Q: A tryptophan sits among leucines and glutamates on the helices of this HEAT repeat domain-containing protein from the Pseudomonas aeruginosa group. How does a nanobody meet it?

Target: MRSVEKLTQYEPTPDVLSSVRSALSDTDELVRLVSAEALGDWKDLSSESLLDNLLKDPDWLVRGEAAISLEKIGSQKNNRNY

Starting nanobody: QVQLQESGGGLVQPGGSLRLSCAASGLTDGRQYMSWYRQAPGKERELVATTVPGTSVVQYADSVKGRFTISRDNAKNTVSLQMNSLKPEDTAVYYCNLTNRRGFNLNYYWGQGTQVTVSS

Folding the sequences together gives this model.
Amino acid sequence: MRSVEKLTQYEPTPDVLSSVRSALSDTDELVRLVSAEALGDWKDLSSESLLDNLLKDPDWLVRGEAAISLEKIGSQKNNRNY
Amino acid sequence: QVQLQESGGGLVQPGGSLRLSCAASGLTDGRQYMSWYRQAPGKERELVATTVPGTSVVQYADSVKGRFTISRDNAKNTVSLQMNSLKPEDTAVYYCNLTNRRGFNLNYYWGQGTQVTVSS
């Protein structure tokens, strides 16, 4: 959880992305929330299905941040899929 | 110092409408989630509607979907709740909330509340 905070300050290398994607399943809702925000800011297409699952998260902050991040990723995906 | 100014509550007949407003001042950096909660007598405070800062994303409690509309004016740091098709079960004290997030730090700010009463 503290390590996720530091990881989001780095460039999104494959190892950083893998760690932050795994943090979307953390028991702490703040970890899930911050991880979702970072993946959206990085427009990480690989996390789309994980973020979609967060739309049903019990925490409303997590659901909101997941929706934002999916919108950011969808913008980039739309360019690729058209 | 964060301050919240609420307005717009009152007495209305079933099927009527009210618009609540809340202006925030004294904001600092961070993500500022602005929301409306409500609390009926003898019940727990519940989320009614919320905005997500910097986006058009909004969320509603199931009980108010299609009847209530939340909106935010970022230039004025004002959140409004348009309440249509009001029912007696909407009777509650409505609270403006600002939740400020900086990474893992959360700060909660509450308005004093405004009474909404739906009665024939």
């Amino acid at each position: 959880m503290r390590s996720v905070e530091k990881l989001t300050q780095y460039e999104p290398t494959p190892d950083v992305l893998s760690s932050v994607r795994s943090a979307l399943s953390d028991t702490d809702e703040l970890v899930r929330l911050v991880s979702a925000e970072a993946l959206g800011d990085w427009k990480d297409l690989s996390s789309e299905s994980l973020l979609d699952n967060l739309l049903k998260d019990p925490d409303w902050l997590v659901r909101g941040e997941a929706a934002i991040s999916l919108e950011k990723i969808g913008s980039q995906k739309n360019n690729r899929n058209y | 110092q964060v301050q919240l100014q609420e307005s717009g509550g009152g007495l209305v007949q079933p099927g009527g409408s009210l618009r609540l407003s809340c202006a925030a001042s004294g904001l600092t950096d961070g993500r500022q989630y602005m929301s409306w909660y409500r609390q009926a007598p003898g019940k727990e405070r519940e989320l009614v509607a919320t905005t997500v800062p910097g986006t058009s994303v909004v969320q509603y409690a199931d009980s108010v979907k299609g009847r209530f509309t939340i909106s935010r004016d970022n230039a004025k740091n004002t959140v409004s709740l348009q309440m249509n098709s009001l029912k007696p079960e909407d009777t509650a004290v409505y609270y403006c909330n600002l939740t400020n997030r900086r990474g893992f730090n959360l700060n909660y700010y509450w308005g004093q509340g405004t009474q909404v009463t739906v009665s024939s």

A: The binder's Y33, Y37, L47, T50 and Q59 surround that tryptophan, target W60. Every structure and binding effect here is computed, not measured. Numbering is sequential along each chain, not by an antibody scheme. Edited residues are always the binder's, and the partners they touch are the target's.

Q: V57 in CDR2 touches A67, and F104 in CDR3 lies against E5, L30, V31 and V34. What's the likely effect of V to N at position 57 with F to Y at position 104?

A: No real change is predicted, so the starting design remains the current lead. N57 still touches A67, while Y104 keeps most of the ring's contacts and hydrogen-bonds to M1's backbone.

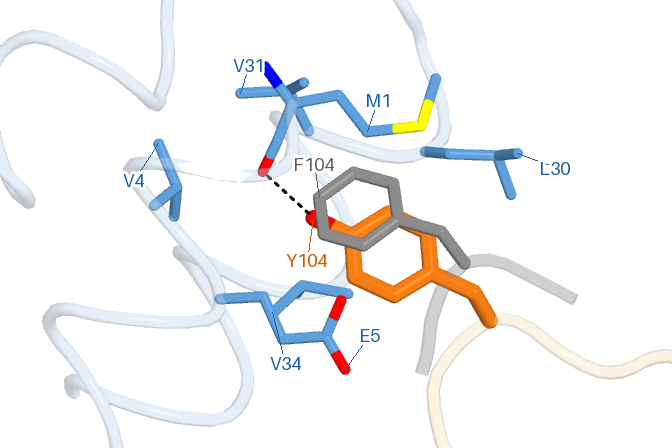
F to Y at position 104, old side chain gray and new orange, with target M1, E5, L30 and V34 in blue. In every panel, a dashed line is a polar contact in that particular model; the text goes by what most predictions agree on, which may be fewer bonds.

Q: In CDR1, Q32 has no steady partner, while Y33 touches W60 and L61 and hydrogen-bonds to E65. Is Q to N at position 32 with Y to F at position 33 expected to improve, impair or maintain binding?

A: It is predicted to improve binding, and both edits enter the current lead. N32 has no steady partner either; F33 touches W60, L61 and G64. A plain ring may suit this nonpolar patch, though neither edit is tested alone.

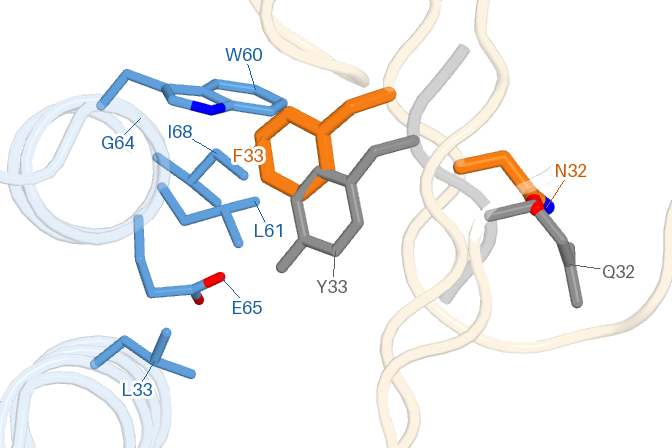
Q to N at position 32 and Y to F at position 33, with target W60, L61 and E65.

Q: R31 in CDR1 and R101 in CDR3 both form salt bridges with E37 and E65. Does R to K at position 31 with R to I at position 101 hold the target more firmly?

A: No, just as firmly in the prediction, so neither is kept. K31 preserves its bridges, and I101 touches L33 and L61, perhaps offsetting the lost charge with nonpolar contact.

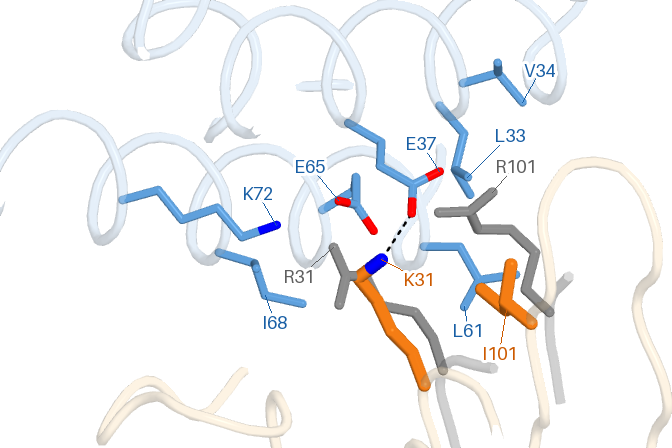
R to K at position 31 and R to I at position 101, with target L33, E37 and E65.

Q: T99 in CDR3 touches W60 and L61, and R101 touches L33 besides its bridges. How does predicted affinity respond to T to I at position 99 with R to Y at position 101?

A: Predicted affinity falls. I99 keeps the same partners, and Y101 trades the bridges for a hydrogen bond to E65. Binder V52 and P53 lose contacts, suggesting that the new side chains shift the fit.

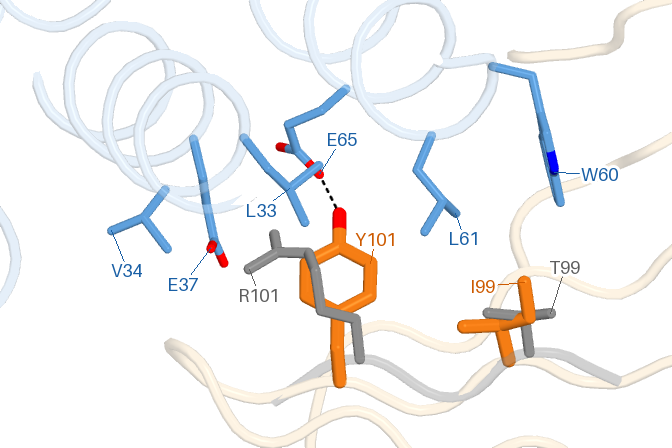
T to I at position 99 and R to Y at position 101, with target W60, L61 and E65.

Q: R101 bridges those glutamates, and L106 in CDR3 rests on L30 and L61. What's the likely effect of R to T at position 101 with L to I at position 106?

A: A gain in binding is predicted, and this variant becomes the current lead. T101 touches L61, and I106 keeps both leucines. Binder R31 swaps E37 for D41, while binder G103's backbone hydrogen-bonds to E37. Together, the edits may let the loops settle more closely.

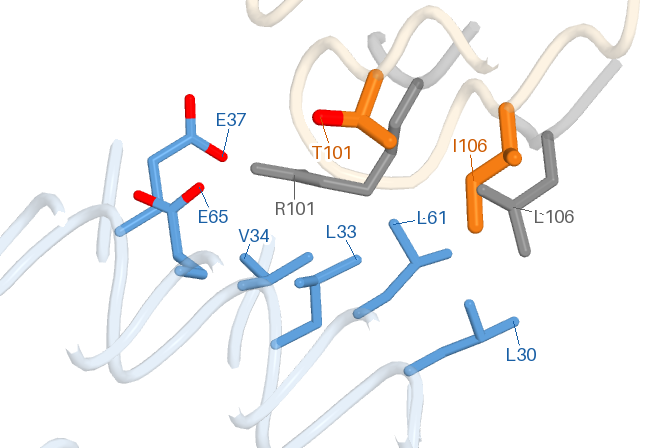
R to T at position 101 and L to I at position 106, with target L30, E37 and L61.

Q: T101 touches L61, and F104 now meets R2, E5, L30 and V34. Is the target held more firmly after T to L at position 101 and F to N at position 104?

A: No, it is predicted to be held far less firmly. L101 adds L33, but N104 touches only R2 and V4, and binder G103 loses its hydrogen bond. Either edit could be displacing CDR3.

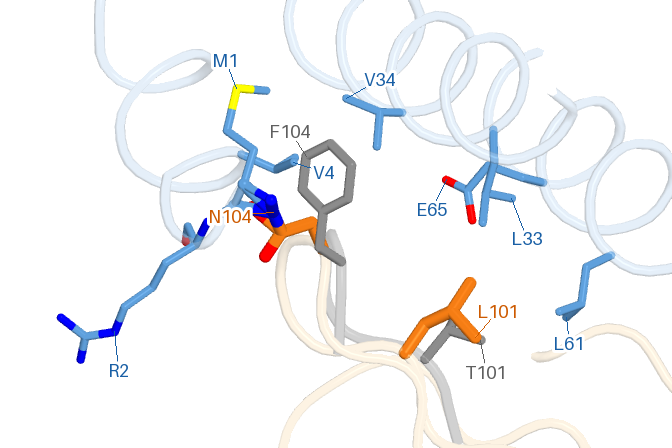
T to L at position 101 and F to N at position 104, with target R2, L33 and L61.

Q: F33 covers W60, L61, G64 and I68, and T55 in CDR2 meets A67, I68 and E71. Estimate how F to I at position 33 with T to R at position 55 affects binding.

A: It is expected to impair binding severely. No reliable bound arrangement emerges, so contacts cannot explain the loss.

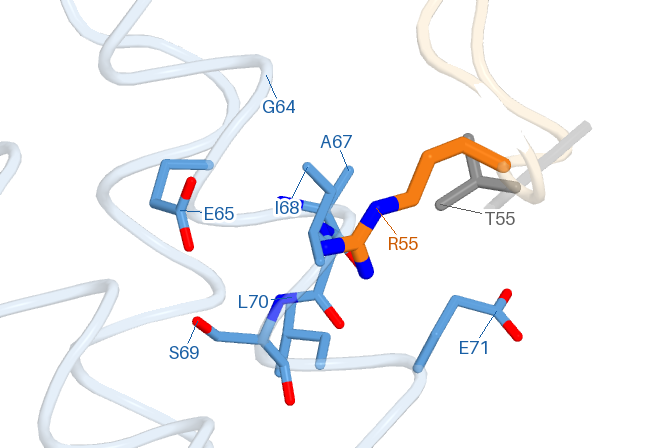
T to R at position 55, laid onto the earlier pose, with target A67, I68 and E71.

Q: F33 covers that same patch, and I106 touches L30 and L61. Describe the change in predicted affinity from F to I at position 33 with I to V at position 106.

A: Predicted affinity falls sharply. I33 retains only W60, and V106 scarcely reaches the leucines. The smaller side chains probably leave the nonpolar surface poorly covered.

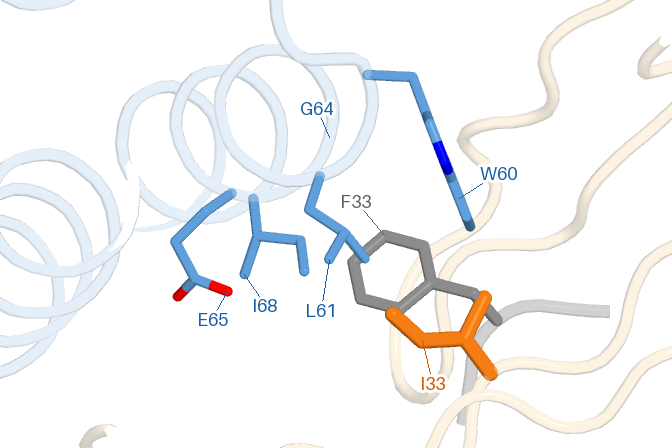
F to I at position 33, with target W60, L61, G64 and I68.

Q: R31 bridges D41 and E65, and Q59 in CDR2 hydrogen-bonds to R63 and W60's backbone. What's the likely effect of R to L at position 31 with Q to W at position 59?

A: A loss in binding is expected. L31 touches I68, and W59 meets R63 and Y82, but this packing apparently cannot replace the bridges and hydrogen bonds.

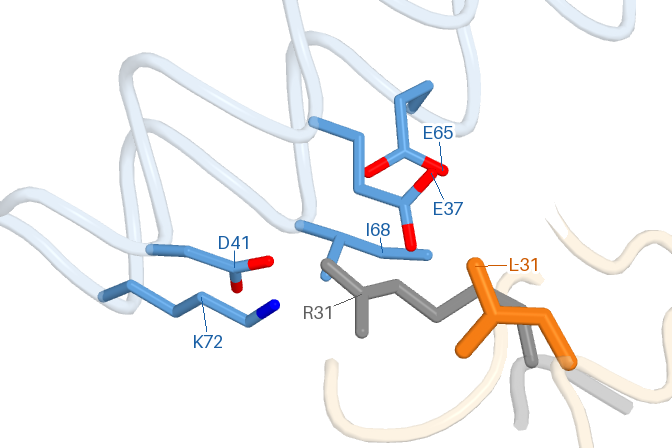
R to L at position 31, with target D41, E65 and I68.

Q: V52 in CDR2 shares G64 and I68 with F33. Is F to V at position 33 with V to L at position 52 expected to improve, impair or maintain binding?

A: It is predicted to impair binding greatly. The nanobody cannot be placed with confidence, leaving the cause uncertain.

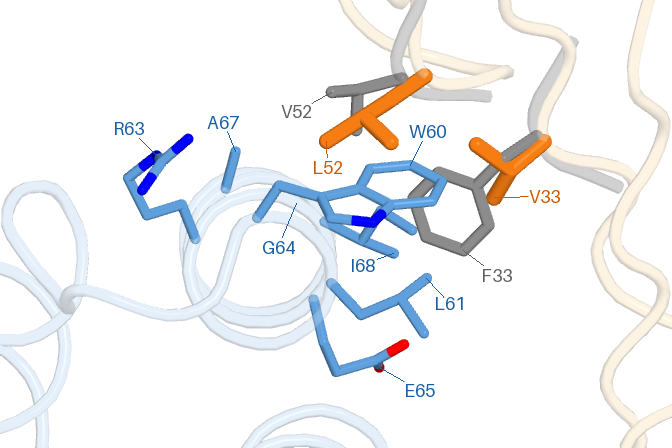
F to V at position 33 and V to L at position 52, laid onto the earlier pose, with target G64 and I68.

Q: T50 in CDR2 touches W60, as F33 does. Does F to V at position 33 with T to L at position 50 give a firmer hold?

A: No, a much weaker one is predicted. Again, there is no dependable structure from which to read contacts.

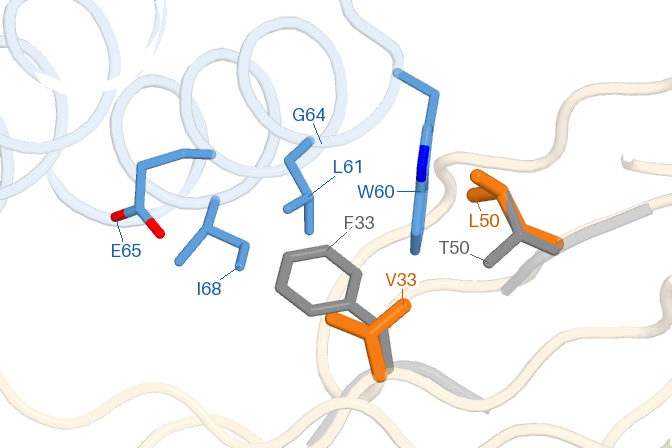
F to V at position 33 and T to L at position 50, laid onto the earlier pose, with target W60 and L61.

Q: R31 pairs with D41 and E65, and T50 lies against W60. What happens to predicted affinity with R to G at position 31 and T to F at position 50?

A: Computed affinity falls. F50 still touches W60, but G31 has no steady partner. The missing salt bridges are a plausible cause, although the bulk of F50 may contribute.

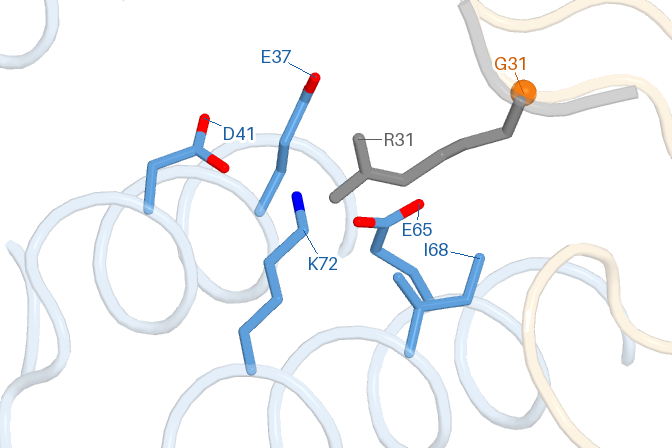
R to G at position 31, with target D41, E65 and I68.

Q: With T50 on W60 and F104 on R2, E5, L30 and V34, what's the likely effect of T to A at position 50 and F to L at position 104?

A: A large loss in binding is predicted. A50 keeps W60, and L104 loses only R2. However, binder T99 leaves W60, and binder T101 and I106 leave L61, suggesting that CDR3 loosens.

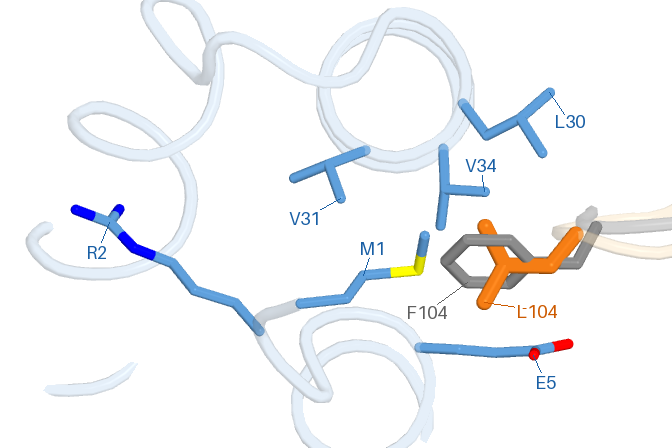
F to L at position 104, with target R2, E5, L30 and V34.

Q: F33 and T101 share L61. Estimate how restoring the originals, F to Y at position 33 and T to R at position 101, affects binding.

A: It is expected to impair binding. R101 regains its bridges, but Y33 lacks contact with G64 and I68. Extra charge pairing seems not to compensate for reduced packing.

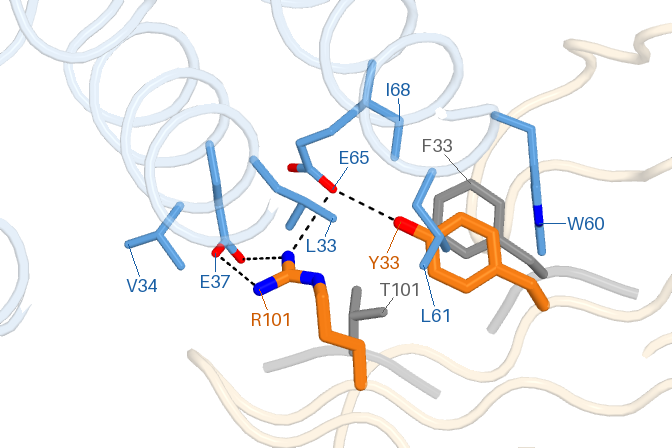
F to Y at position 33 and T to R at position 101, with target E37, W60 and E65.

Q: V57 touches A67, and F104 spans R2, E5, L30 and V34. Is binding firmer with V to I at position 57 and F to Q at position 104?

A: No, it is expected to be far weaker. I57 keeps A67, while Q104 retains only V34. That lost packing may matter, but the two effects cannot be separated.

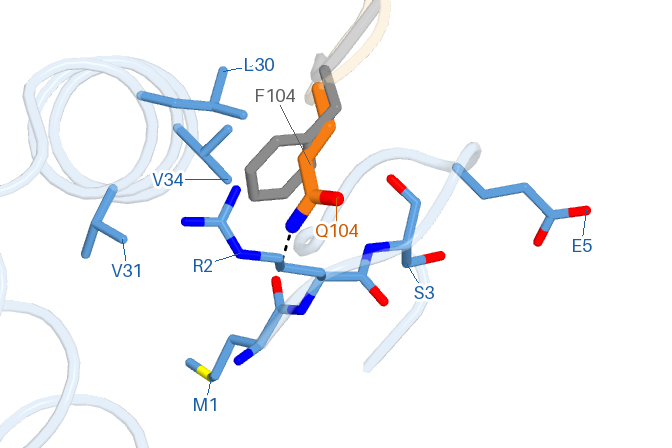
F to Q at position 104, with target E5, L30 and V34.

Q: R31 bridges D41 and E65, and F33 reaches from W60 to I68. Describe predicted affinity after R to W at position 31 and F to W at position 33.

A: Predicted affinity drops steeply. W33 keeps the same partners, but W31 touches only I68, and binder G103 loses its hydrogen bond. Lost charge and added bulk may both hurt.

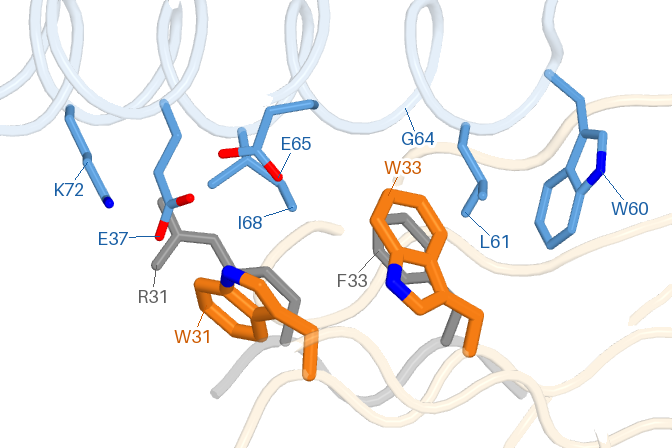
R to W at position 31 and F to W at position 33, with target W60, E65 and I68.

Q: F33's partners include I68, and I106's include L30. What's the likely effect of F to Y at position 33 with I to L at position 106?

A: The prediction is a loss in binding. Y33 hydrogen-bonds to E65's backbone but loses I68, and L106 loses L30. Packing again appears to outweigh an added polar contact.

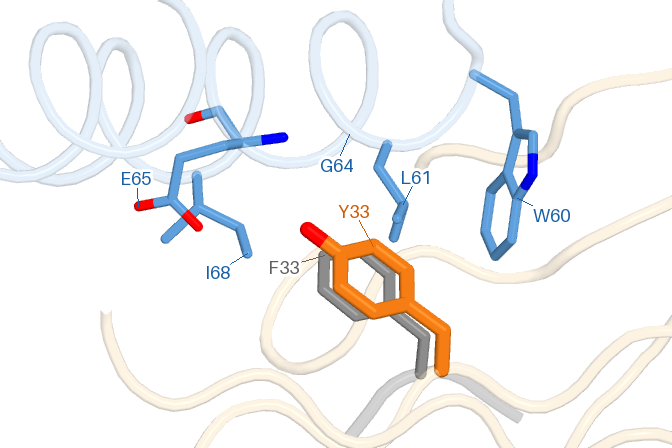
F to Y at position 33, with target W60, E65 and I68.

Q: T55 lies along A67, I68 and E71, and F104 covers the L30 and V34 patch. Is T to W at position 55 with F to S at position 104 expected to improve, impair or maintain binding?

A: It is predicted to impair binding badly. The modelled placement is too uncertain to show why.

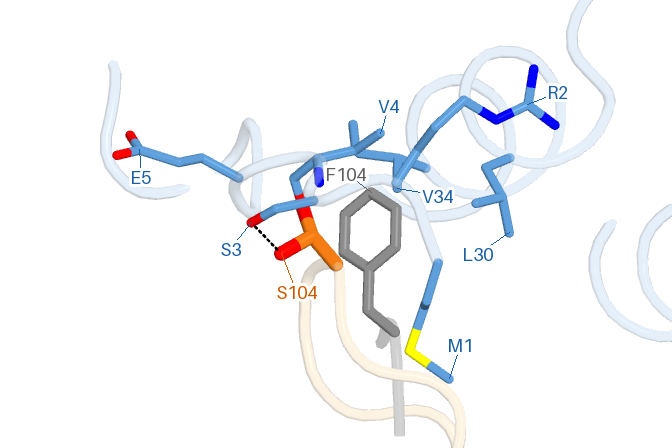
F to S at position 104, laid onto the earlier pose, with target E5, L30 and V34.

Q: S35 in CDR1 only grazes W60, while F104 covers the L30 and V34 patch. How does predicted affinity change with S to G at position 35 and F to S at position 104?

A: Predicted affinity holds steady, and the current lead stays. G35 has no steady partner, S104 merely brushes S3, E5, L30 and V34, and binder I106 gains L33. The contacts don't explain why losing the ring is tolerated here.

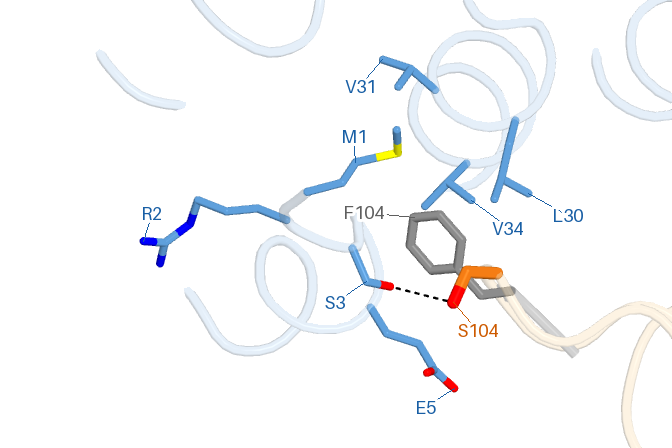
F to S at position 104, with target S3, E5, L30 and V34.

Q: Which design is best overall?

A: The one carrying Q to N at position 32, Y to F at position 33, R to T at position 101 and L to I at position 106. It is predicted to bind far better than the start, with moderate confidence in its interface.

Final design: QVQLQESGGGLVQPGGSLRLSCAASGLTDGRNFMSWYRQAPGKERELVATTVPGTSVVQYADSVKGRFTISRDNAKNTVSLQMNSLKPEDTAVYYCNLTNTRGFNINYYWGQGTQVTVSS

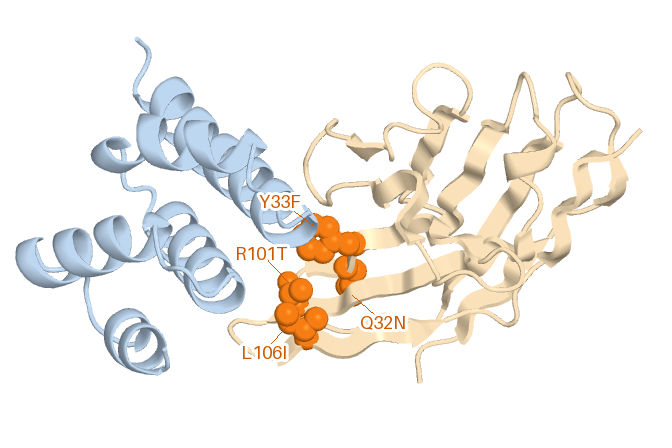
The final complex, target pale blue and binder pale orange, with side chains that differ from the start as orange spheres.

Q: What does this target want from a binder?

A: The predictions favor close, largely nonpolar packing over target W60, L61, G64, I68 and L30. On the binder, that means a plain phenyl ring at 33, compact T50, V52, T99 and T101, and a branched I106. Around this core, they favor a positive charge at 31 for the target's acidic residues, and hydrogen bonds from binder Q59 and the G103 backbone. An aromatic ring at 104 is the safer choice, though one serine variant does as well.

Because the edits come in pairs, individual blame is tentative. Still, the predictions argue against shrinking or enlarging F33, removing the charge at 31, restoring arginine at 101, or putting bulky side chains at 50, 55 or 59.